Client: My target is N-(5'-phosphoribosyl)anthranilate isomerase, with this sequence: MSTMKPFLKYCGAGSLEDVKCIAQSQADAIGFIFAPSKRQVDPNQVKQWLSKSQCRKKITGVFVNENTQKVCDITKHIPLDIVQLHGDETKEDAKQIKQQTGTVVWKVFHHDPDIKGTLDKMTAFAPFVDGFLIDAKVKGMRGGSGTAFTWEAVPLYNQHAKRLEKTCIIAGGITPETLPELLAYGPKAIDLSSGIEEDGKKSSAKIKALEERMLNNVRISK

My starting design is a 63-residue minibinder: MSEEERQRAAKEELREFFRQLERRGDDGSREIFELYKMLLRAYASGDPELFARFLRELRRRLQ

The two are predicted to dock like this:
Amino acid sequence: MSTMKPFLKYCGAGSLEDVKCIAQSQADAIGFIFAPSKRQVDPNQVKQWLSKSQCRKKITGVFVNENTQKVCDITKHIPLDIVQLHGDETKEDAKQIKQQTGTVVWKVFHHDPDIKGTLDKMTAFAPFVDGFLIDAKVKGMRGGSGTAFTWEAVPLYNQHAKRLEKTCIIAGGITPETLPELLAYGPKAIDLSSGIEEDGKKSSAKIKALEERMLNNVRISK
Amino acid sequence: MSEEERQRAAKEELREFFRQLERRGDDGSREIFELYKMLLRAYASGDPELFARFLRELRRRLQ
Repeated sequence: MSTMKPFLKYCGAGSLEDVKCIAQSQADAIGFIFAPSKRQVDPNQVKQWLSKSQCRKKITGVFVNENTQKVCDITKHIPLDIVQLHGDETKEDAKQIKQQTGTVVWKVFHHDPDIKGTLDKMTAFAPFVDGFLIDAKVKGMRGGSGTAFTWEAVPLYNQHAKRLEKTCIIAGGITPETLPELLAYGPKAIDLSSGIEEDGKKSSAKIKALEERMLNNVRISK
Repeated sequence: MSEEERQRAAKEELREFFRQLERRGDDGSREIFELYKMLLRAYASGDPELFARFLRELRRRLQ
């Protein structure tokens, strides 16, 4: 069995320049945010940027509690390869989007120190989605002797998703500096946004640094 | 040894245990991942003696 590079997604592209930067990278997927945020984009702009850049990455749209018909319309218009549901969307929302579009659907869950709750949600959503994205940002520390953990739980999320036959993507706080620690836990897919940005733009230098460390970790594993 | 040094050592042991599980592949995977979950809970408790005892028990079971 060869050492495998994780599926690599760069999210939050906000300009043609960002799209071109990511199109030339080692990413497997690019993400666009259609929900209110600093990086929010317009679907018609995204369609133009993809055409002008000739980007061949998988195209992800990120939604937060958006009307399901509008999600389906945007998905068909661009078109999207992946719909990422990052809010409180229900199993019925995911089912409807999957049925109308036939597109890959991911549901986002936030890492919680009580891992069981997250594992149970993955089980409940499994019939209606193609994968899970675990946002591993830690909100707080345990009491004095307790240890905050985020990426140490990655093997549990991966195994659970594998048993459910679904993709598992790890996101939250990933930078070129933190990537080697995450890779030690064997993620199958990772998602980065701000960790590869400089001054609110995607940074070619940070992307190169991230990708160099990815390659070095693959070689070391051999 | 300071508490911080003990926690850093425990984190390193947790990573090494996972690498050993990964090399074993699919051997008893449900039981093995339940053992990993127990080890992670011991790690998160911040009790290095509990973690060390659990780690020794798990290693013995995997021999």

How does it sit?

Consultant: Two binder helices lie against the target. In the first, Gln7 hydrogen-bonds to target Thr147, Lys11 forms salt bridges with target Glu152 and Glu181, and Phe18 rests on target Pro155, Ala184 and Tyr185. The second lays Phe33, Tyr36, Leu40 and Tyr43 along a stretch running from target Thr147 to Gln159. All the structures and outcomes I describe are computed rather than measured, so real binding may differ.

Client: What does p.Leu14Arg do to the binder?

Consultant: Leu14, in the first helix, rests against target Glu152. The mutant is predicted to bind more weakly, and it has no reliable placement. Arginine might seem a natural partner for glutamate, but this spot probably suits a compact, nonpolar side chain.

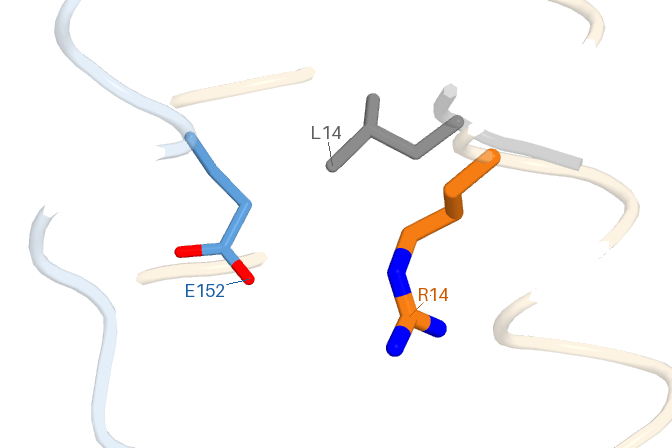
p.Leu14Arg near target Glu152, with the mutant overlaid on the earlier pose, the old side chain gray, the new one orange and target residues blue. Only one of the repeated predictions is pictured each time, with dashes for its possible hydrogen bonds; the text counts only contacts that most of the models share.

Client: What about p.Glu3Tyr, p.Tyr36Arg and p.Leu40Phe together?

Consultant: Glu3 has no lasting contact. Tyr36 hydrogen-bonds to the backbone of target Glu152 and lies over Pro155 and Leu156, while Leu40 meets target Phe149, Glu152, Ala153 and Leu156. Predicted affinity is lower, and the pose becomes uncertain. Adding charge and bulk to this largely nonpolar patch may be responsible, though no mutation is isolated.

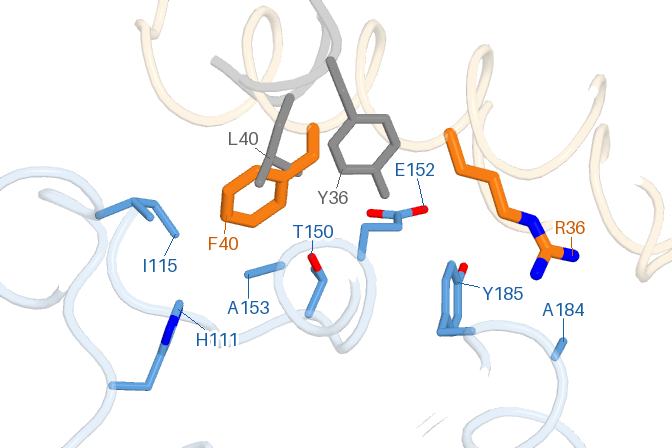
p.Leu40Phe and p.Tyr36Arg, with target residues including Ile115, Glu152 and Ala153.

Client: And p.Phe18Arg, p.Arg30Ser and p.Tyr43Pro?

Consultant: Phe18 covers target Pro155, Ala184 and Tyr185, Arg30 sits near the like charge of target Arg163, and Tyr43 leans on target Thr147 and Phe149. This mutant comes out behind in the prediction, without a dependable pose. Two aromatic rings go at once, and proline could distort the second helix.

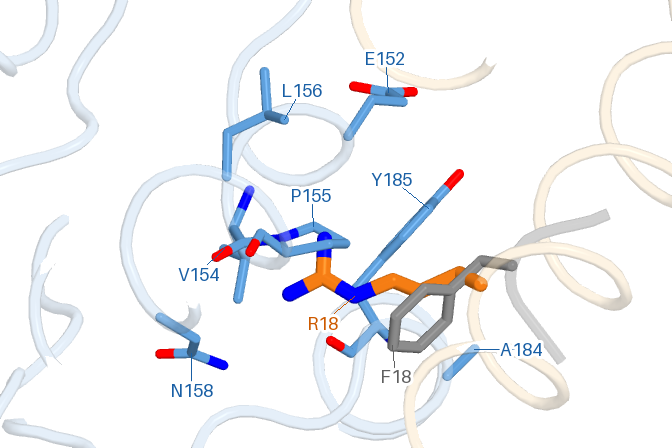
p.Phe18Arg overlaid on the earlier pose, near target Pro155, Ala184 and Tyr185.

Client: How do p.Lys11His, p.Lys37Ile and p.Ser45Asn fare?

Consultant: Lys11 pairs with target Glu152 and Glu181, Lys37 lies against target Leu156, and Ser45 grazes target Ser145 and Gly146. The set is predicted to impair binding, and its placement is unclear. Histidine is shorter than lysine and mostly uncharged, so lost salt bridges are one plausible cause.

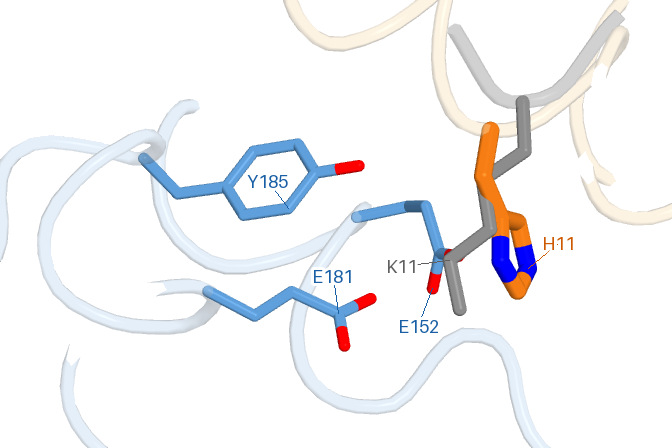
p.Lys11His with target Glu152, Glu181 and Tyr185.

Client: What happens with p.Arg41Glu?

Consultant: Arg41, in the second helix, has no consistent target partner. Predicted affinity is higher, so this mutant becomes the current lead. Glu41 has no partner either, although binder Lys11 now also nestles against target Glu152. The contacts don't clearly explain the gain.

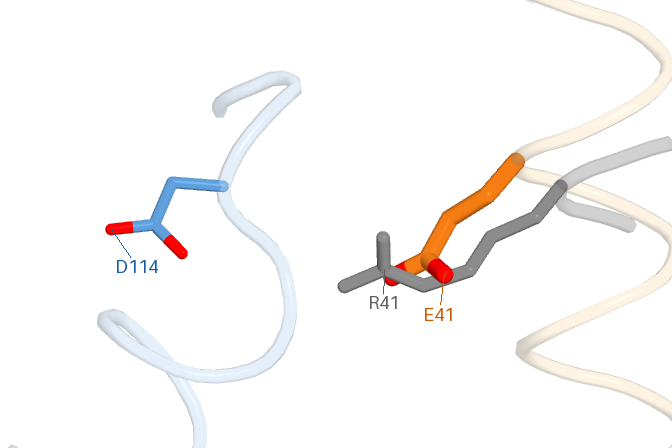
p.Arg41Glu with target Asp114.

Client: And p.Tyr43Lys on that background?

Consultant: Tyr43 sets its ring against target Thr147 and Phe149. The mutant is predicted to bind much more weakly, and no trustworthy pose emerges. A flexible, charged chain is probably a poor substitute for a flat ring beside that phenylalanine.

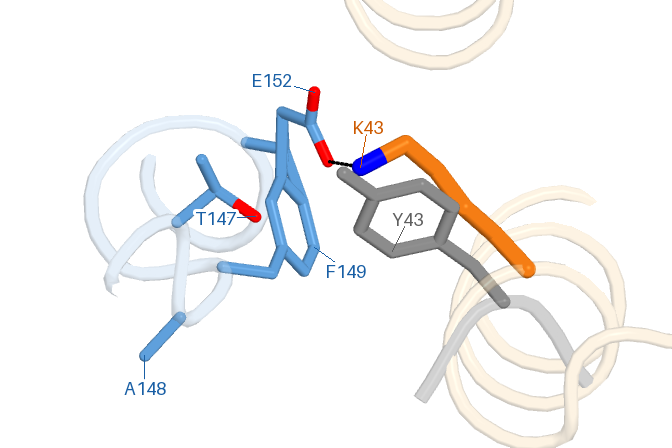
p.Tyr43Lys with target Thr147, Ala148, Phe149 and Glu152.

Client: What about p.Phe18Ala, p.Asp27Ala and p.Arg30Asp?

Consultant: In the current lead, Phe18 touches target Pro155, Ala184, Tyr185 and Gly186. Asp27, in the connecting loop, forms a salt bridge with target Lys162, and Arg30 just brushes target Arg163. The trio comes out ahead in the prediction and is carried forward. Ala18 keeps only target Tyr185 and Ala27 skims target Gln159, but Asp30 forms a salt bridge with target Arg163. Turning repulsion into attraction may outweigh the losses, though the credit belongs to the set.

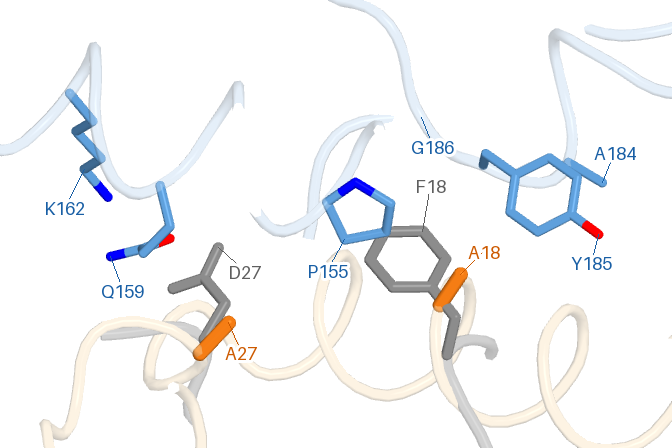
p.Phe18Ala and p.Asp27Ala, with target residues including Pro155, Lys162 and Tyr185.

Client: Does p.Ala44Ser change anything?

Consultant: Ala44, late in the second helix, touches target Phe149. Predicted affinity is about the same, and the current lead stays. Ser44 makes the same contact, suggesting that either small side chain fits.

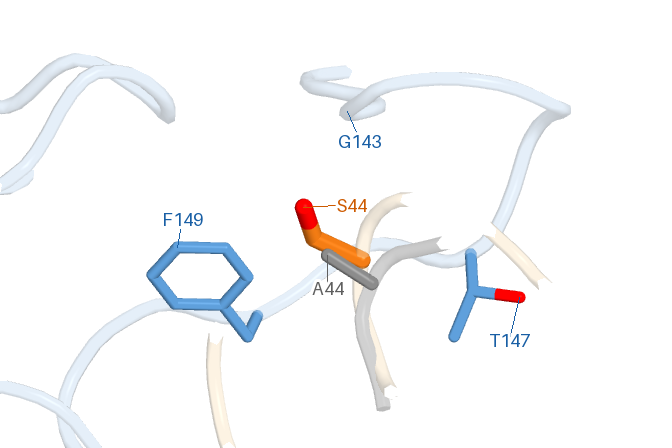
p.Ala44Ser with target Gly143, Thr147 and Phe149.

Client: And p.Gln7Arg?

Consultant: Gln7 now only grazes target Thr147. The mutant comes out level in the prediction and isn't kept. Arg7 lies against that threonine and hydrogen-bonds to it, as does the backbone of binder Ala44. However, binder Leu40 loses target Leu156 and binder Tyr43 loses target Phe149, so the changes may cancel.

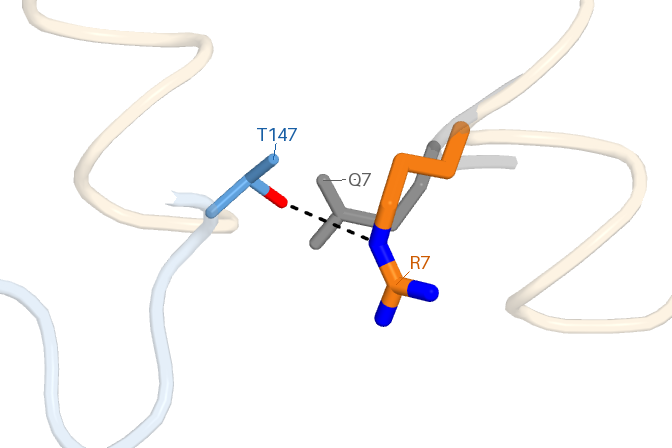
p.Gln7Arg with target Thr147.

Client: How about p.Lys11Asn, p.Ala18Leu and p.Gly28Gln?

Consultant: Lys11 bridges target Glu152 and Glu181, Ala18 touches target Tyr185, and the backbone of Gly28, in the loop, hydrogen-bonds to target Arg163. Predicted affinity is far lower, with no settled pose. Asparagine removes the charge facing the glutamates, and replacing glycine could strain the loop. Bulk at 18 seems a less likely cause, since phenylalanine fits there in the starting design.

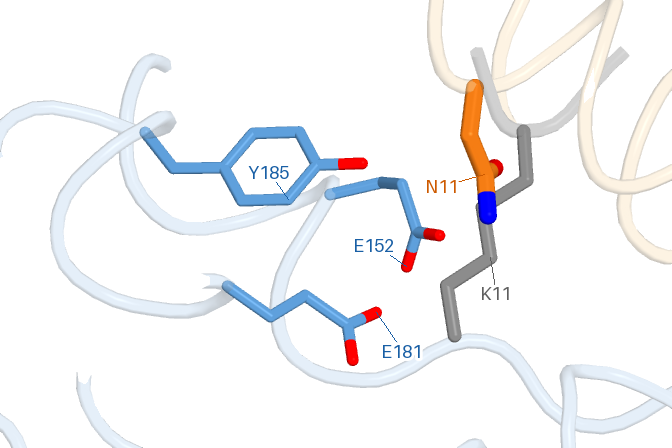
p.Lys11Asn with target Glu152, Glu181 and Tyr185.

Client: What do p.Tyr43Leu, p.Ala44Asp and p.Ser45Ala do?

Consultant: Tyr43 and Ala44 both meet target Phe149, while Ser45 has no regular contact. The combination is expected to hurt binding. Asp44 still touches that phenylalanine, but neither Leu43 nor Ala45 holds on to the target, and binder Lys11 loses its salt bridge with target Glu181. The missing ring may matter again, as may a charge beside a nonpolar surface.

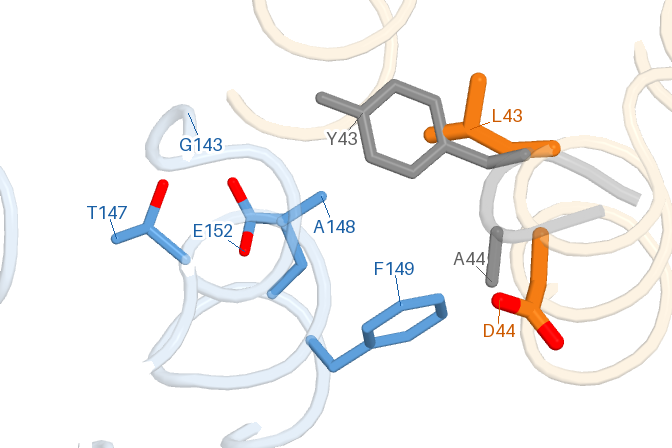
p.Ala44Asp and p.Tyr43Leu, with target residues including Thr147, Phe149 and Glu152.

Client: And p.Glu22Asp?

Consultant: Glu22, in the first helix, forms a salt bridge with target Lys188. Predicted binding is essentially unchanged, so glutamate stays. Asp22 keeps the bridge and also touches target Met1. Either acid apparently reaches the lysine.

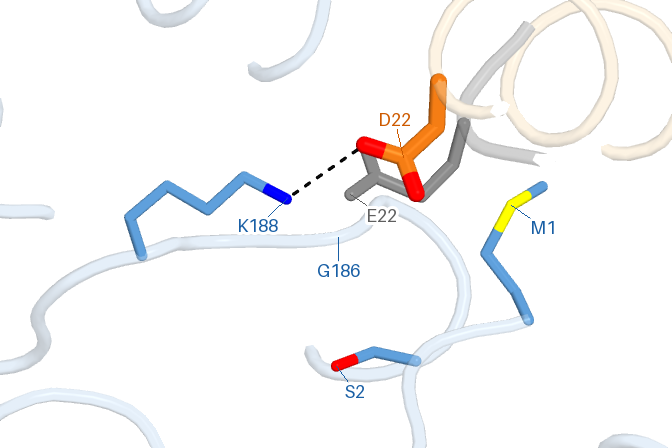
p.Glu22Asp with target Met1, Ser2, Gly186 and Lys188.

Client: What about p.Arg24Leu, p.Lys37Met and p.Leu40Val?

Consultant: Arg24 makes no steady contact, Lys37 rests on target Leu156, and Leu40 meets target Glu152, Ala153 and Leu156. This mutant is predicted to bind more tightly and becomes the current lead. Leu24 stays clear of the target, Met37 reaches target Ile115 and Lys116 as well as Leu156, and Val40 sits against target Phe149 and Glu152. Binder Asp26 also gains a salt bridge with target Lys162. Methionine plausibly suits the greasy patch better than lysine, but its effect can't be separated from the others.

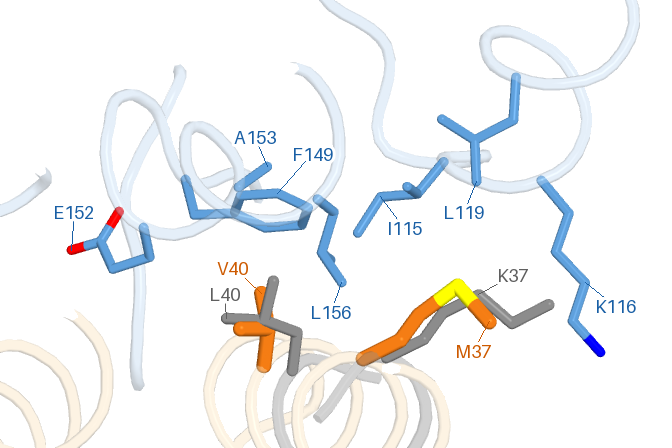
p.Leu40Val and p.Lys37Met, with target residues including Ile115, Phe149 and Leu156.

Client: How does p.Ala10Val fare?

Consultant: Ala10, in the first helix, has no stable contact with the target. The mutant falls behind in the prediction. Val10 has none either, so contacts offer no explanation. Valine's branched side chain is less comfortable in a helix, which may contribute.

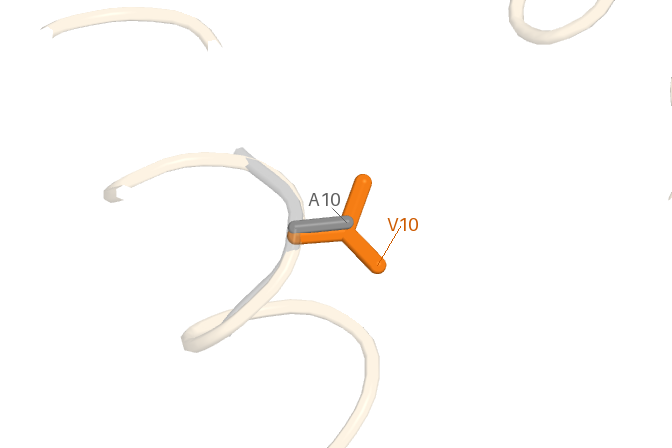
p.Ala10Val, with no target residue near enough to be drawn.

Client: And p.Arg19Tyr?

Consultant: Arg19 makes only glancing contact with target Ala184. The prediction is roughly a tie, and the current lead stands. Tyr19 leans on target Arg219, a seemingly peripheral contact that adds little.

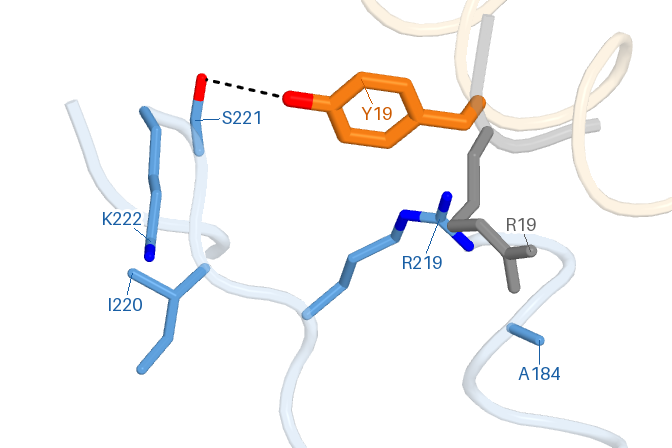
p.Arg19Tyr, with target residues including Ala184 and Arg219.

Client: What does p.Arg15Gln do?

Consultant: Arg15 lies across target Ala184 and Tyr185. The mutation is predicted to improve binding and joins the current lead. Gln15 keeps both contacts, while binder Gln7 regains its hydrogen bond to target Thr147 and binder Tyr43 again touches that residue. The shorter, neutral side chain may let the helices settle better.

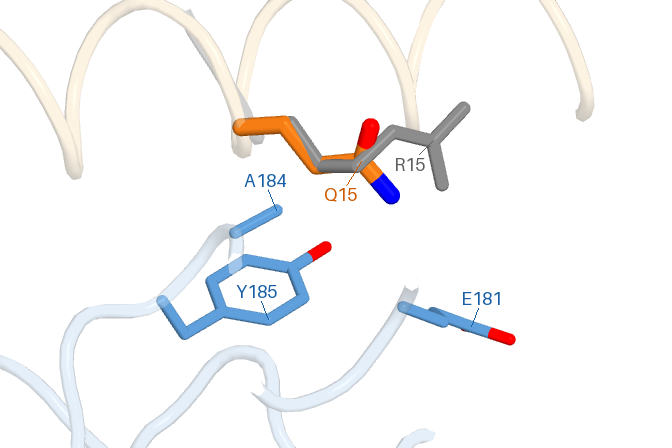
p.Arg15Gln with target Glu181, Ala184 and Tyr185.

Client: And p.Gly46Ala?

Consultant: Gly46, in the loop after the second helix, lightly touches target Ser145. Predicted affinity is lower, so glycine stays. Ala46 loses that contact, although binder Phe33 picks up target Leu119 and Arg163. The turn may need glycine's backbone freedom.

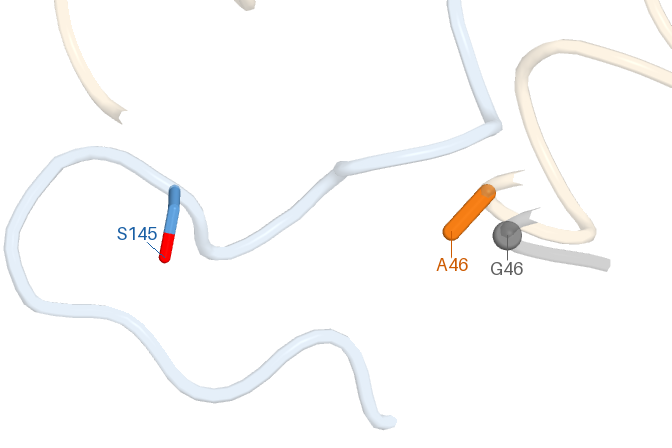
p.Gly46Ala with target Ser145.

Client: Which design is best overall?

Consultant: The one carrying p.Arg15Gln, p.Phe18Ala, p.Arg24Leu, p.Asp27Ala, p.Arg30Asp, p.Lys37Met, p.Leu40Val and p.Arg41Glu. It comes out far ahead of the start in the prediction, with a confidently modelled interface. Its sequence is: MSEEERQRAAKEELQEFARQLERLGDAGSDEIFELYMMLVEAYASGDPELFARFLRELRRRLQ

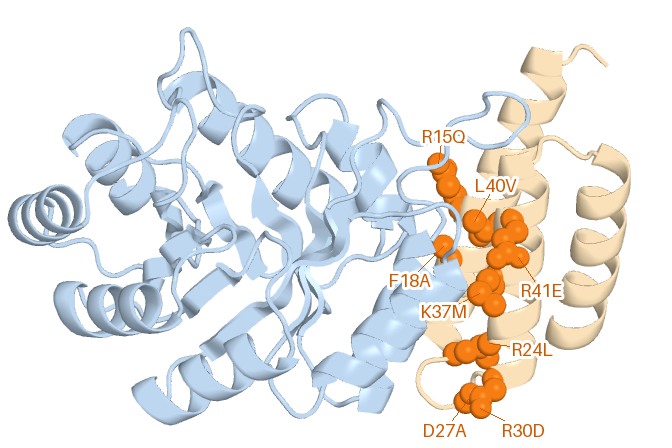
The whole final complex, with the target pale blue, the binder pale orange and side chains that differ from the start as orange spheres.

Client: So what does this target want from a binder?

Consultant: The predictions favor a largely nonpolar second helix over target Ile115, Phe149, Pro155 and Leu156. That means rings at binder positions 33, 36 and 43, methionine at 37, valine at 40 and something small at 44. On the first helix, they favor Gln7 toward target Thr147, Leu14 against target Glu152, and Gln15 and Ala18 by target Tyr185.

Around that core, the favored design matches charges: binder Lys11 to target Glu181, an acid at 22 to target Lys188, Asp26 to target Lys162, and Asp30 to target Arg163. It also has Glu41, whose predicted benefit is unexplained.

The predictions argue against arginine at 14, lysine at 43, valine at 10 and alanine at 46. With less certainty, since these changes come only in combinations, they discourage replacing binder Lys11, Gly28 or Tyr36, or enlarging position 40 to phenylalanine.